# Editing a nanobody against an anti-sigma factor antagonist

The surface covered by this nanobody was a mostly helical patch on an anti-sigma factor antagonist from Planctomycetota. It combined hydrophobic side chains, an acidic stretch of helix and loops with exposed backbone.

Target sequence: MKIESQKYNDVMVLRLQGDFTGETLKSLEDETSNAFAAKVSGIVLDMNKVVFMDSQALEYMVDLTEQCRENTRQLKLAGLDETCTKILELTGLLPQFDTYTELTEAVKSFA

Starting nanobody: QVQLVETGGGSVQAGDSLTLSCAASERIFDFPMEGWYRQVPGKEREPVAALFNSTGRQNYADSVEGRFTISRDNAKNTMYLRMSSLKPEDTAVYYCAAIDIEDDSRILVYWGQGTQVTVSS

A model of the two together, with the target as the first chain:
């Protein structure tokens, strides 16, 4: 999985590309650690180019939400496709996430 | 082709407890996720509880958290939903499901036939 990071004010945007799985999430763990070290107020995961997501990736996102809350940071998701949205709905996890259709909406929400 | 059969539904009074069982024809623990769902006539089926089989993590709808507990017995190939402090709003047909995600991101859901739970005030 490839990750492009960009900072907008004190919000870190992480753009994910490829498979989001338990076997490929290490680079995301590294990038979120960098965001915490940079003391950003929030993280946006742009998932527009995520092509596959497994149950271990779902559990990581829950853990990341909890970690952000413990560190007084917000986590927001943008660009979920229909399949990823359905997985979150079926598992009952969707209400735990702050989701946006477009990346620009998610970034503006930190106003 | 997994077949799921729910049992344990019935009519109870508000405040009562009820335990639903979901027996599977194949090992449901080979699926990444499983859960309980409910449907009121005229509404979409909604998630109630989910279990992630690799870690044992549980997730609950806000409306049932603290009152309902999902569990499993691997030896019996059976999943359970223990419902306590039942309310009239919990009246629905309850379904169990096993959920798989194919390599091409296709979602496969194997549903039971459902069991009615009716809670009177």
């Amino acid at each position: 999985m490839k990750i492009e990071s960009q900072k907008y004010n004190d919000v870190m945007v992480l753009r994910l590309q490829g498979d989001f799985t338990g076997e490929t999430l290490k680079s995301l763990e590294d990038e979120t650690s960098n965001a915490f070290a940079a003391k950003v107020s929030g993280i946006v995961l742009d998932m527009n180019k995520v092509v596959f997501m497994d149950s271990q990736a779902l559990e990581y996102m829950v853990d990341l939400t909890e970690q952000c809350r413990e560190n007084t940071r917000q986590l927001k998701l943008a660009g979920l496709d229909e399949t990823c949205t359905k997985i979150l709905e079926l598992t009952g996890l969707l209400p735990q996430f702050d989701t946006y259709t477009e990346l620009t909406e998610a970034v503006k929400s930190f106003a | 082709q997994v077949q799921l059969v729910e049992t344990g539904g019935g009519s109870v009074q508000a405040g009562d407890s009820l335990t639903l069982s979901c027996a599977a024809s194949e090992r449901i623990f080979d699926f990444p996720m499983e859960g309980w769902y409910r449907q009121v006539p005229g509404k979409e089926r909604e998630p109630v509880a989910a279990l992630f089989n690799s870690t044992g993590r549980q997730n609950y709808a806000d409306s049932v958290e603290g009152r309902f507990t999902i569990s499993r017995d691997n030896a019996k190939n059976t999943m359970y939903l223990r419902m306590s402090s039942l309310k009239p709003e919990d009246t629905a047909v309850y379904y169990c499901a096993a959920i798989d995600i194919e390599d091409d991101s296709r979602i496969l859901v194997y549903w039971g036939q459902g069991t009615q739970v009716t809670v009177s005030s």

The structures and the effect of each sequence change were computed, not measured. Numbering is sequential along each chain and follows no antibody scheme.

At the start, the binder's Met33, Ala50 and Phe52 gathered around target Thr91. The polar residues of CDR2 faced target Glu59, Asp63 and Gln96, while CDR3 lay against target Phe52, Ile87 and Leu90. Each variant was built on the best design so far and compared with it.

## M33I/T55S

The variant with M33I in CDR1 and T55S in CDR2 was predicted to bind better. Like the methionine before it, Ile33 rested against target Ser55 and Thr91. The binder's new Ser55 kept the threonine's hydrogen bond to target Glu59 but no longer packed against that residue. A less flexible hydrophobic side chain at 33 may have helped, although neither edit was tested alone. Both were carried forward.

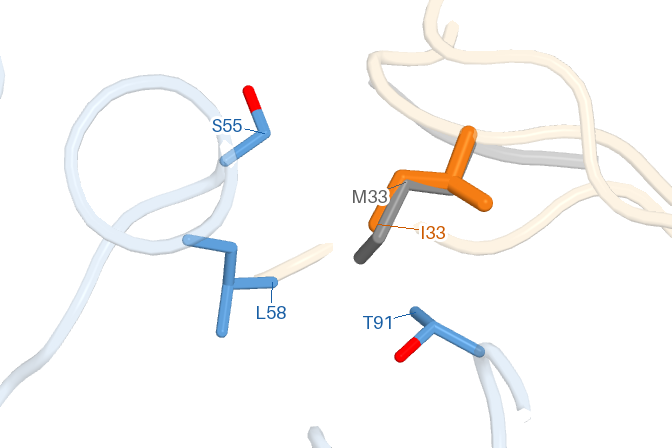
M33I beside target Ser55, Leu58 and Thr91, with the old side chain in gray, the new one in orange and target residues in blue. Here and below, any dashes link polar atoms that lie close in one sampled model; some don't hold up in repeat predictions, and the text doesn't count them.

## S55N

S55N, in CDR2, was computed to be unfavorable. Asparagine preserved the hydrogen bond to target Glu59 and added packing against it, and binder Ser105 picked up target Thr83. However, binder Arg57 lost its salt bridge and packing with Glu59. The larger amide may have displaced a more valuable partner for that carboxylate, and serine stayed.

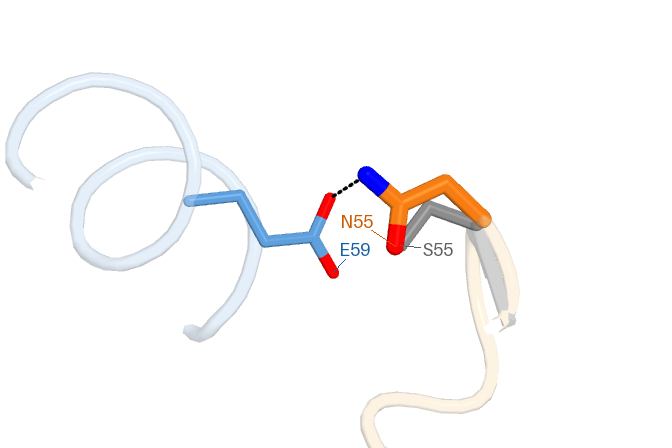
S55N with target Glu59.

## E102L

With E102L in CDR3, predicted binding was essentially unchanged. Glutamate and leucine each only grazed target Phe52, so the new hydrophobic side chain probably had little surface to bury. The edit was not kept.

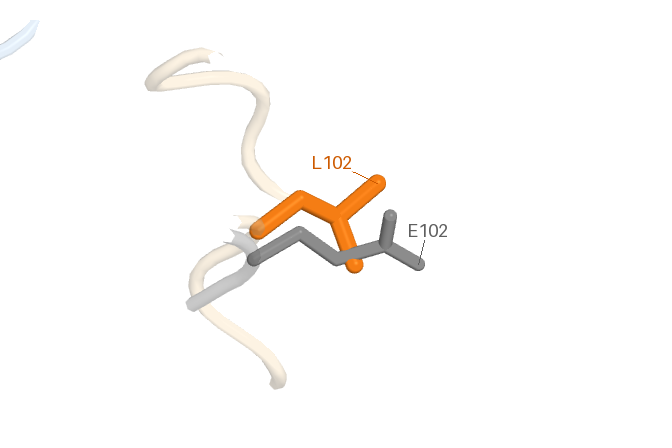
E102L, with no target residue near enough to be drawn.

## N59K

The CDR2 edit N59K was expected to give a weaker binder. Asn59 had hydrogen-bonded to the backbone of target Thr91 and Gly92. Lysine still reached target Leu93 and Gln96 but gave up those backbone bonds. Binder Ala50 also came away from Thr91, while Ser105 gained contact with target Phe52. A short amide seemed better matched to this backbone than a long, flexible amine, and Asn59 was retained.

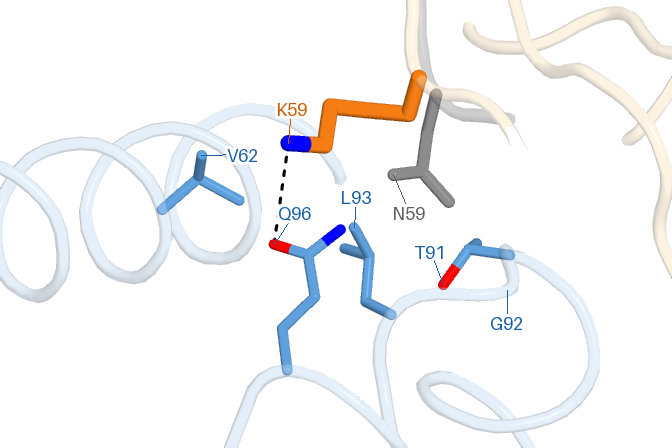
N59K among target Val62, Thr91, Gly92, Leu93 and Gln96.

## D103S

D103S, in CDR3, was computed to be about neutral. The aspartate had only brushed target Phe52, and serine made no consistent contact with the target. There was apparently little to lose here, and the best design so far stood.

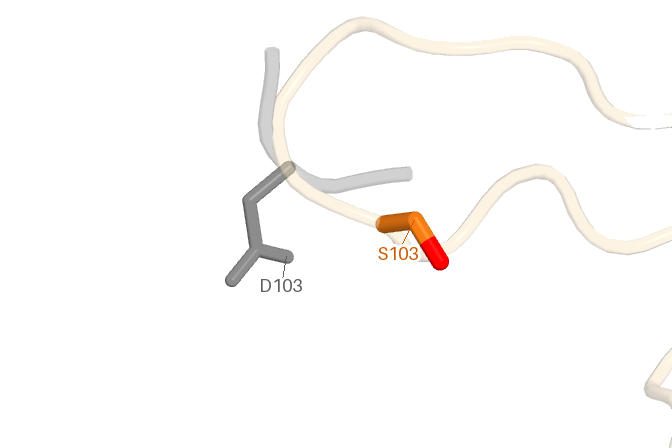
D103S, with no target residue within drawing distance.

## I33K

The I33K variant, edited in CDR1, was predicted to bind far worse. Ile33 had sat against target Ser55 and Thr91, whereas the lysine variant could not be placed reliably on the target. Its contacts were therefore unknown, but a plausible cause was the cost of burying a charge in largely nonpolar surroundings. Isoleucine remained.

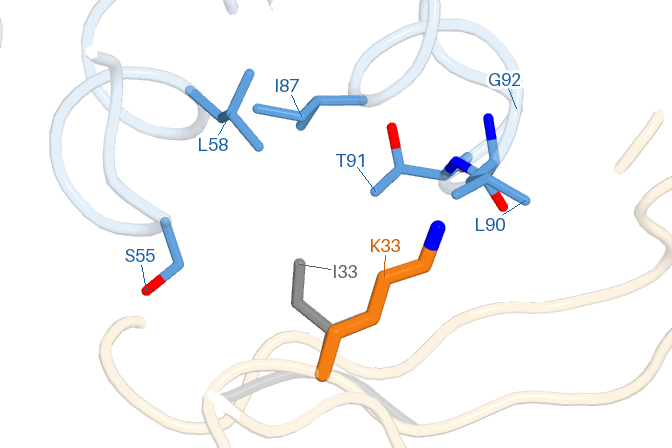
I33K laid onto the earlier design's pose, near target Ser55, Leu58, Ile87, Leu90, Thr91 and Gly92.

## F52I

Changing the binder's CDR2 with F52I was computed to be unfavorable. The phenyl ring had spanned target Ser55, Leu58, Glu59, Thr91 and Leu93, and isoleucine reached only Ser55. Binder Ile33 lost its own contact with that serine. New packing of binder Ser55 on target Glu59, and of binder Ile99 on target Leu90, did not compensate. The site appeared to need the breadth of the ring, which was kept.

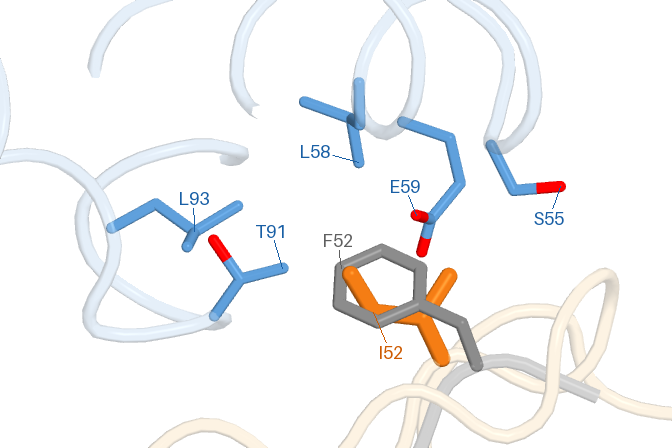
Binder edit F52I with target Ser55, Leu58, Glu59, Thr91 and Leu93.

## A50K

A50K, also in CDR2, was expected to make a much weaker binder. Alanine had simply nestled against target Thr91. Lysine hydrogen-bonded to that residue's backbone and extended over Gly92 and Leu93, and binder Tyr37 and Ile99 gained contacts with Thr91 too.

In exchange, binder Phe52 lost its packing on Thr91, Asn59 lost its bond to the Thr91 backbone, and Arg57 left target Val62. A long, charged side chain in a tight space probably pushed its neighbors out of position, so its added contacts were a poor guide to the outcome. Ala50 stayed.

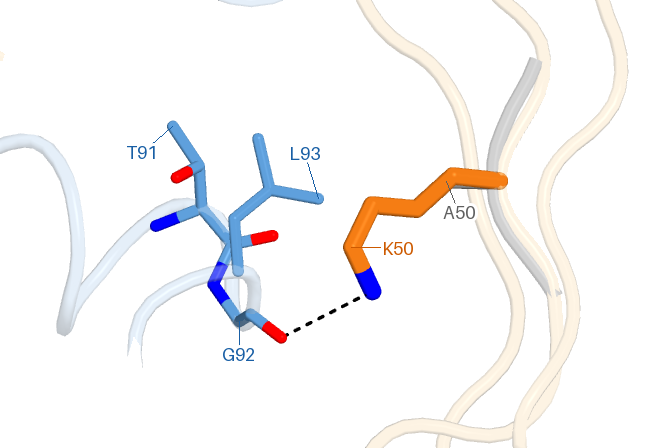
A50K with target Thr91, Gly92 and Leu93, the old binder laid onto the new pose.

## I33S/I101M

Combining I33S in CDR1 with I101M in CDR3 gave a variant predicted to bind worse. Ser33 only skimmed target Thr91 and lacked the isoleucine's contact with target Ser55. Met101 stayed on target Ile87 but traded target Phe52 for Asp54, and binder Ile99 gained contact with Leu90. Lost bulk at 33 was a reasonable suspect, though the edits could not be judged separately. Neither was kept.

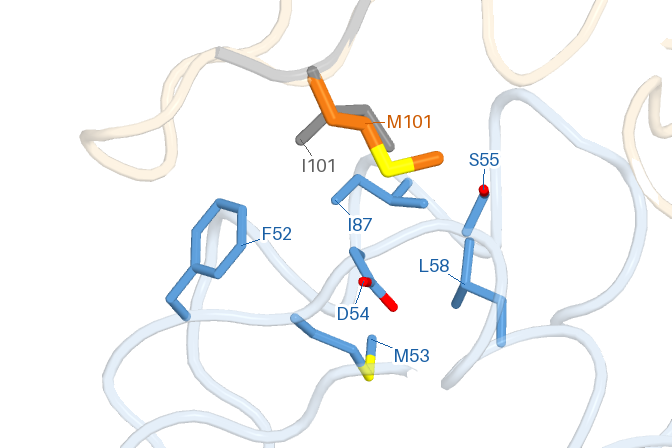
I101M with target Phe52, Met53, Asp54, Ser55, Leu58 and Ile87.

## I107L

I107L, in CDR3, left predicted binding about where it was. Isoleucine had lain against target Thr83, Lys86 and Ile87. Leucine exchanged Thr83 for Leu90, which binder Trp111 now also touched. These equally sized side chains seemed to cover the area about equally well, and the edit was not adopted.

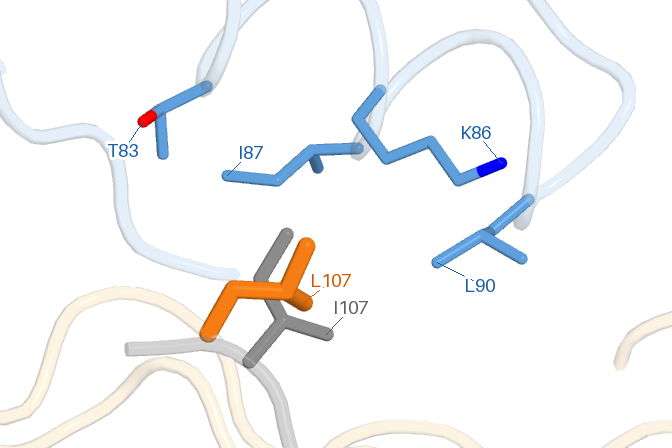
I107L with target Thr83, Lys86, Ile87 and Leu90.

## I107W

At the same position, I107W was expected to yield a stronger binder. Tryptophan kept target Ile87 but left Thr83 and Lys86, reaching instead across target Phe52, Asp54, Ser55 and Leu58. It also hydrogen-bonded to the backbone of target Met53. Elsewhere, binder Ser105 lost its bond to the target Val51 backbone, and Trp111 settled on Leu90.

The Trp111 contact had also appeared with leucine, so the likelier source of the gain was the indole itself, which offers both a broad face and a hydrogen-bond donor. The edit joined the best design so far.

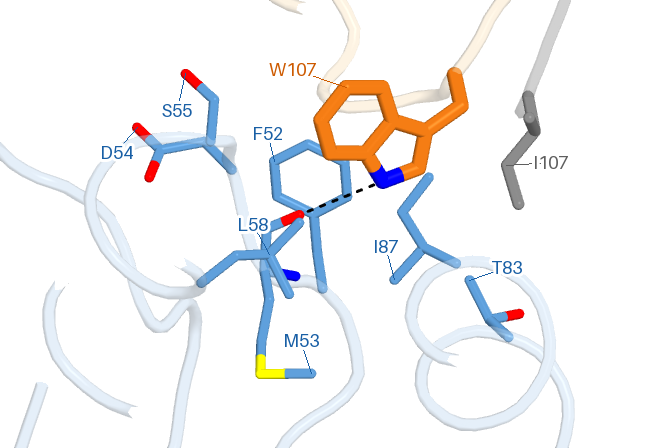
I107W with target Phe52, Met53, Asp54, Ser55, Leu58, Thr83 and Ile87.

## R57N

After R57N in CDR2, the nanobody was predicted to bind worse. Arginine had formed salt bridges with target Glu59, Asp63 and Glu66 while lying against Glu59 and Val62. Asparagine managed only a hydrogen bond to Glu59. Being short and neutral, it presumably could neither span nor complement this acidic helix, and Arg57 was retained.

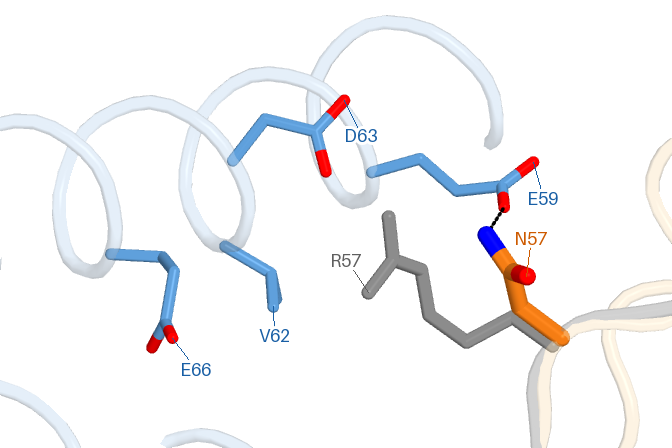
R57N facing target Glu59, Val62, Asp63 and Glu66.

## I99L

The CDR3 edit I99L was computed to be favorable. Isoleucine had made only glancing contact with target Ile87 and Leu90, and leucine was similarly marginal, adding a light touch on Thr91. The contacts did not explain the improvement, although leucine's different branching may have suited the loop. The edit was carried forward.

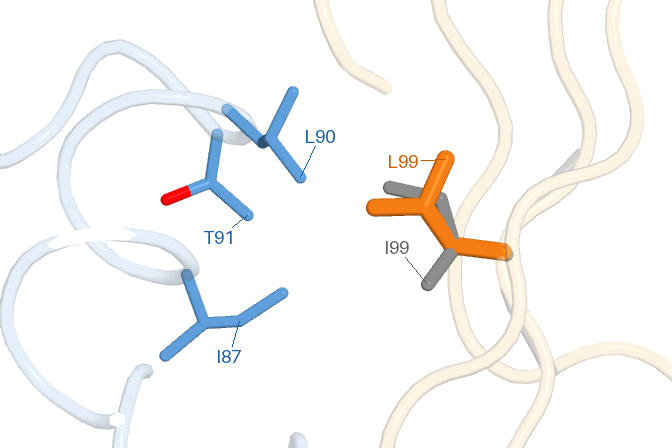
I99L with target Ile87, Leu90 and Thr91.

## F52S/R106Y

The variant pairing F52S in CDR2 with R106Y in CDR3 was expected to be a far weaker binder. Beforehand, binder Phe52 had rested on target Leu58, Glu59 and Thr91, while Arg106 was barely in reach of the target's Phe52. No dependable arrangement of the new complex emerged. Removing the ring was the likelier cause, given F52I, but a role for the tyrosine could not be excluded. Both edits were discarded.

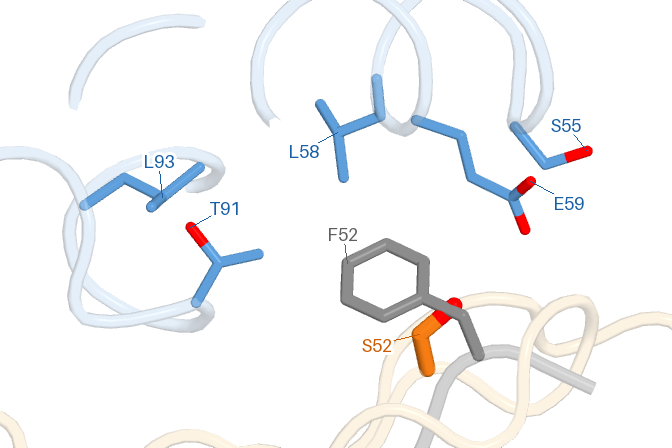
Binder edit F52S with target Ser55, Leu58, Glu59, Thr91 and Leu93.

## F52L

F52L, alone in CDR2, was predicted to weaken binding. Leucine held on to target Glu59 but lost the ring's contacts with Leu58 and Thr91. Binder Ser55 gained a backbone hydrogen bond with Glu59, Arg57 a salt bridge with Glu66, and Leu99 firmer contact with Leu90, yet these did not offset the loss. As with isoleucine, hydrophobicity without the ring's size and shape seemed insufficient, so phenylalanine stayed.

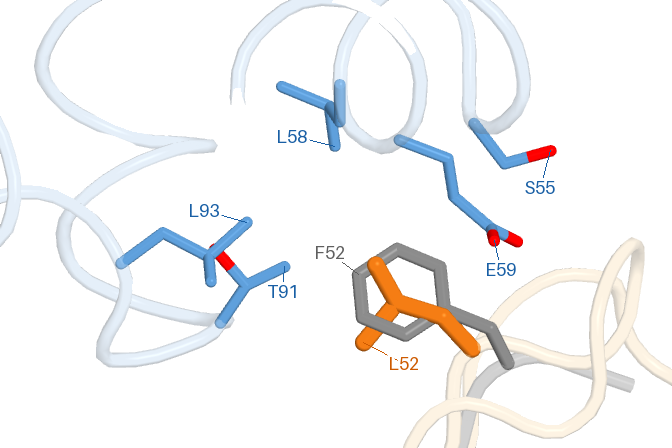
Binder edit F52L with target Ser55, Leu58, Glu59, Thr91 and Leu93.

## F52K/S55I

Together, the CDR2 edits F52K and S55I were computed to be highly unfavorable. The variant had no trustworthy bound position, so only the old contacts could inform an explanation. Lysine put a charge where the ring had met target Leu58, Glu59 and Thr91, and isoleucine removed the hydroxyl available to bond with Glu59. Either could have contributed, and neither was kept.

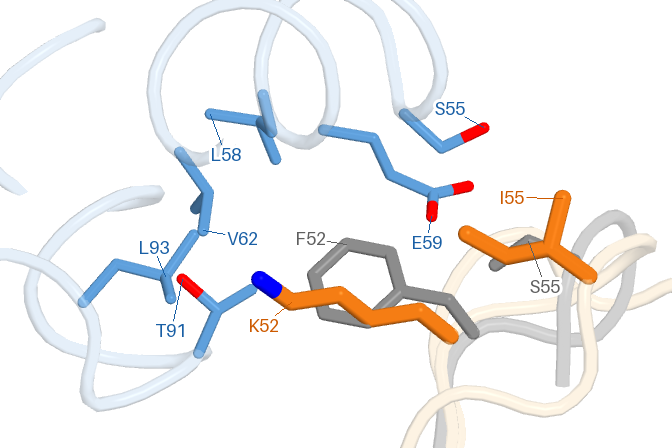
Binder edits F52K/S55I laid onto the earlier design's pose, with target Ser55, Leu58, Glu59, Val62, Thr91 and Leu93.

## S55R/N59S

With S55R and N59S, both in CDR2, the variant was expected to be a weaker binder. Where serine had hydrogen-bonded to target Glu59, Arg55 packed against it, bonded to it through backbone and formed a salt bridge with Asp63. Binder Arg57 gained a backbone bond with Glu59 and a salt bridge to Glu66, but lost its Glu59 salt bridge and its contact with Val62.

Binder Ser59 kept the bond to the target Thr91 backbone but fell short of Gly92, Leu93 and Gln96, and Trp111 left Leu90. These losses echoed S55N and N59K, though the blame could not be divided. Both edits were dropped.

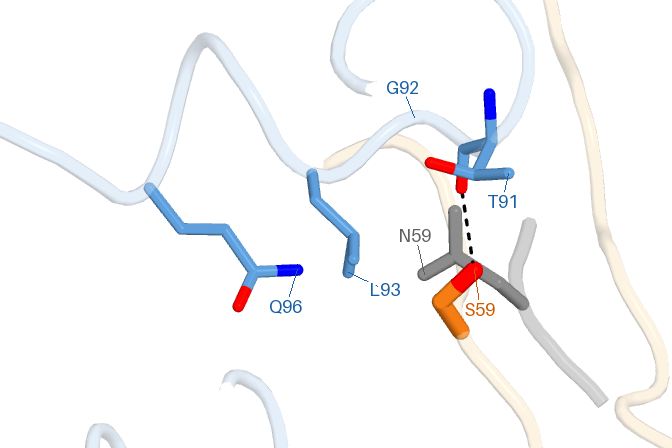
N59S with target Thr91, Gly92, Leu93 and Gln96.

## The final design

The best design overall carried M33I, T55S, I99L and I107W. It was predicted to bind far better than the starting nanobody, and its interface was modelled with confidence.

Final nanobody: QVQLVETGGGSVQAGDSLTLSCAASERIFDFPIEGWYRQVPGKEREPVAALFNSSGRQNYADSVEGRFTISRDNAKNTMYLRMSSLKPEDTAVYYCAALDIEDDSRWLVYWGQGTQVTVSS

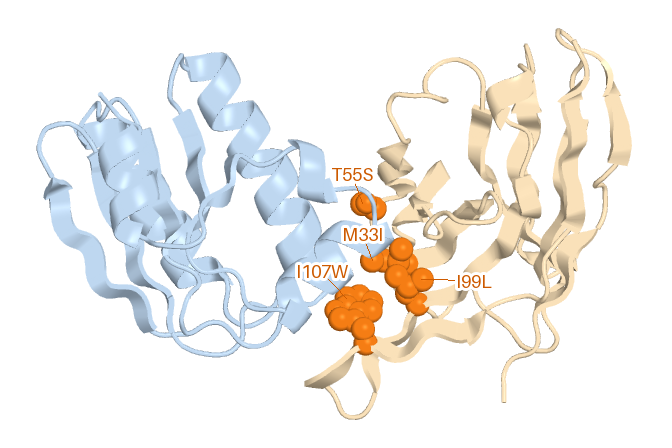
The final complex, with the target in pale blue, the binder in pale orange and side chains that differ from the start as orange spheres.

## What this target wants from a binder

Around target Leu58 and Thr91, the predictions favored close nonpolar packing from the binder: isoleucine at 33, a small alanine at 50 and phenylalanine at 52. Every variant that put lysine at one of these positions fared far worse, and even leucine or isoleucine could not stand in for the ring.

Along the acidic helix, they favored the long, positive Arg57, with a small serine at 55 bonding to target Glu59. Asparagine or arginine at 55 came with loss of the Arg57 salt bridge to that glutamate. Binder Asn59 suited the exposed backbone of target Thr91 and Gly92, while framework Tyr37, Pro47 and Trp111, which were never varied, met target Leu90 and Gly92.

In CDR3, the predictions favored tryptophan at 107, covering the target's Phe52 to Ser55 stretch and bonding to its backbone, and leucine at 99, for less clear reasons. The edits at the peripheral positions 102 and 103 made little difference. Above all, the predictions argued against burying charge, shrinking the aromatic at 52 and adding contacts that displace those of neighboring residues.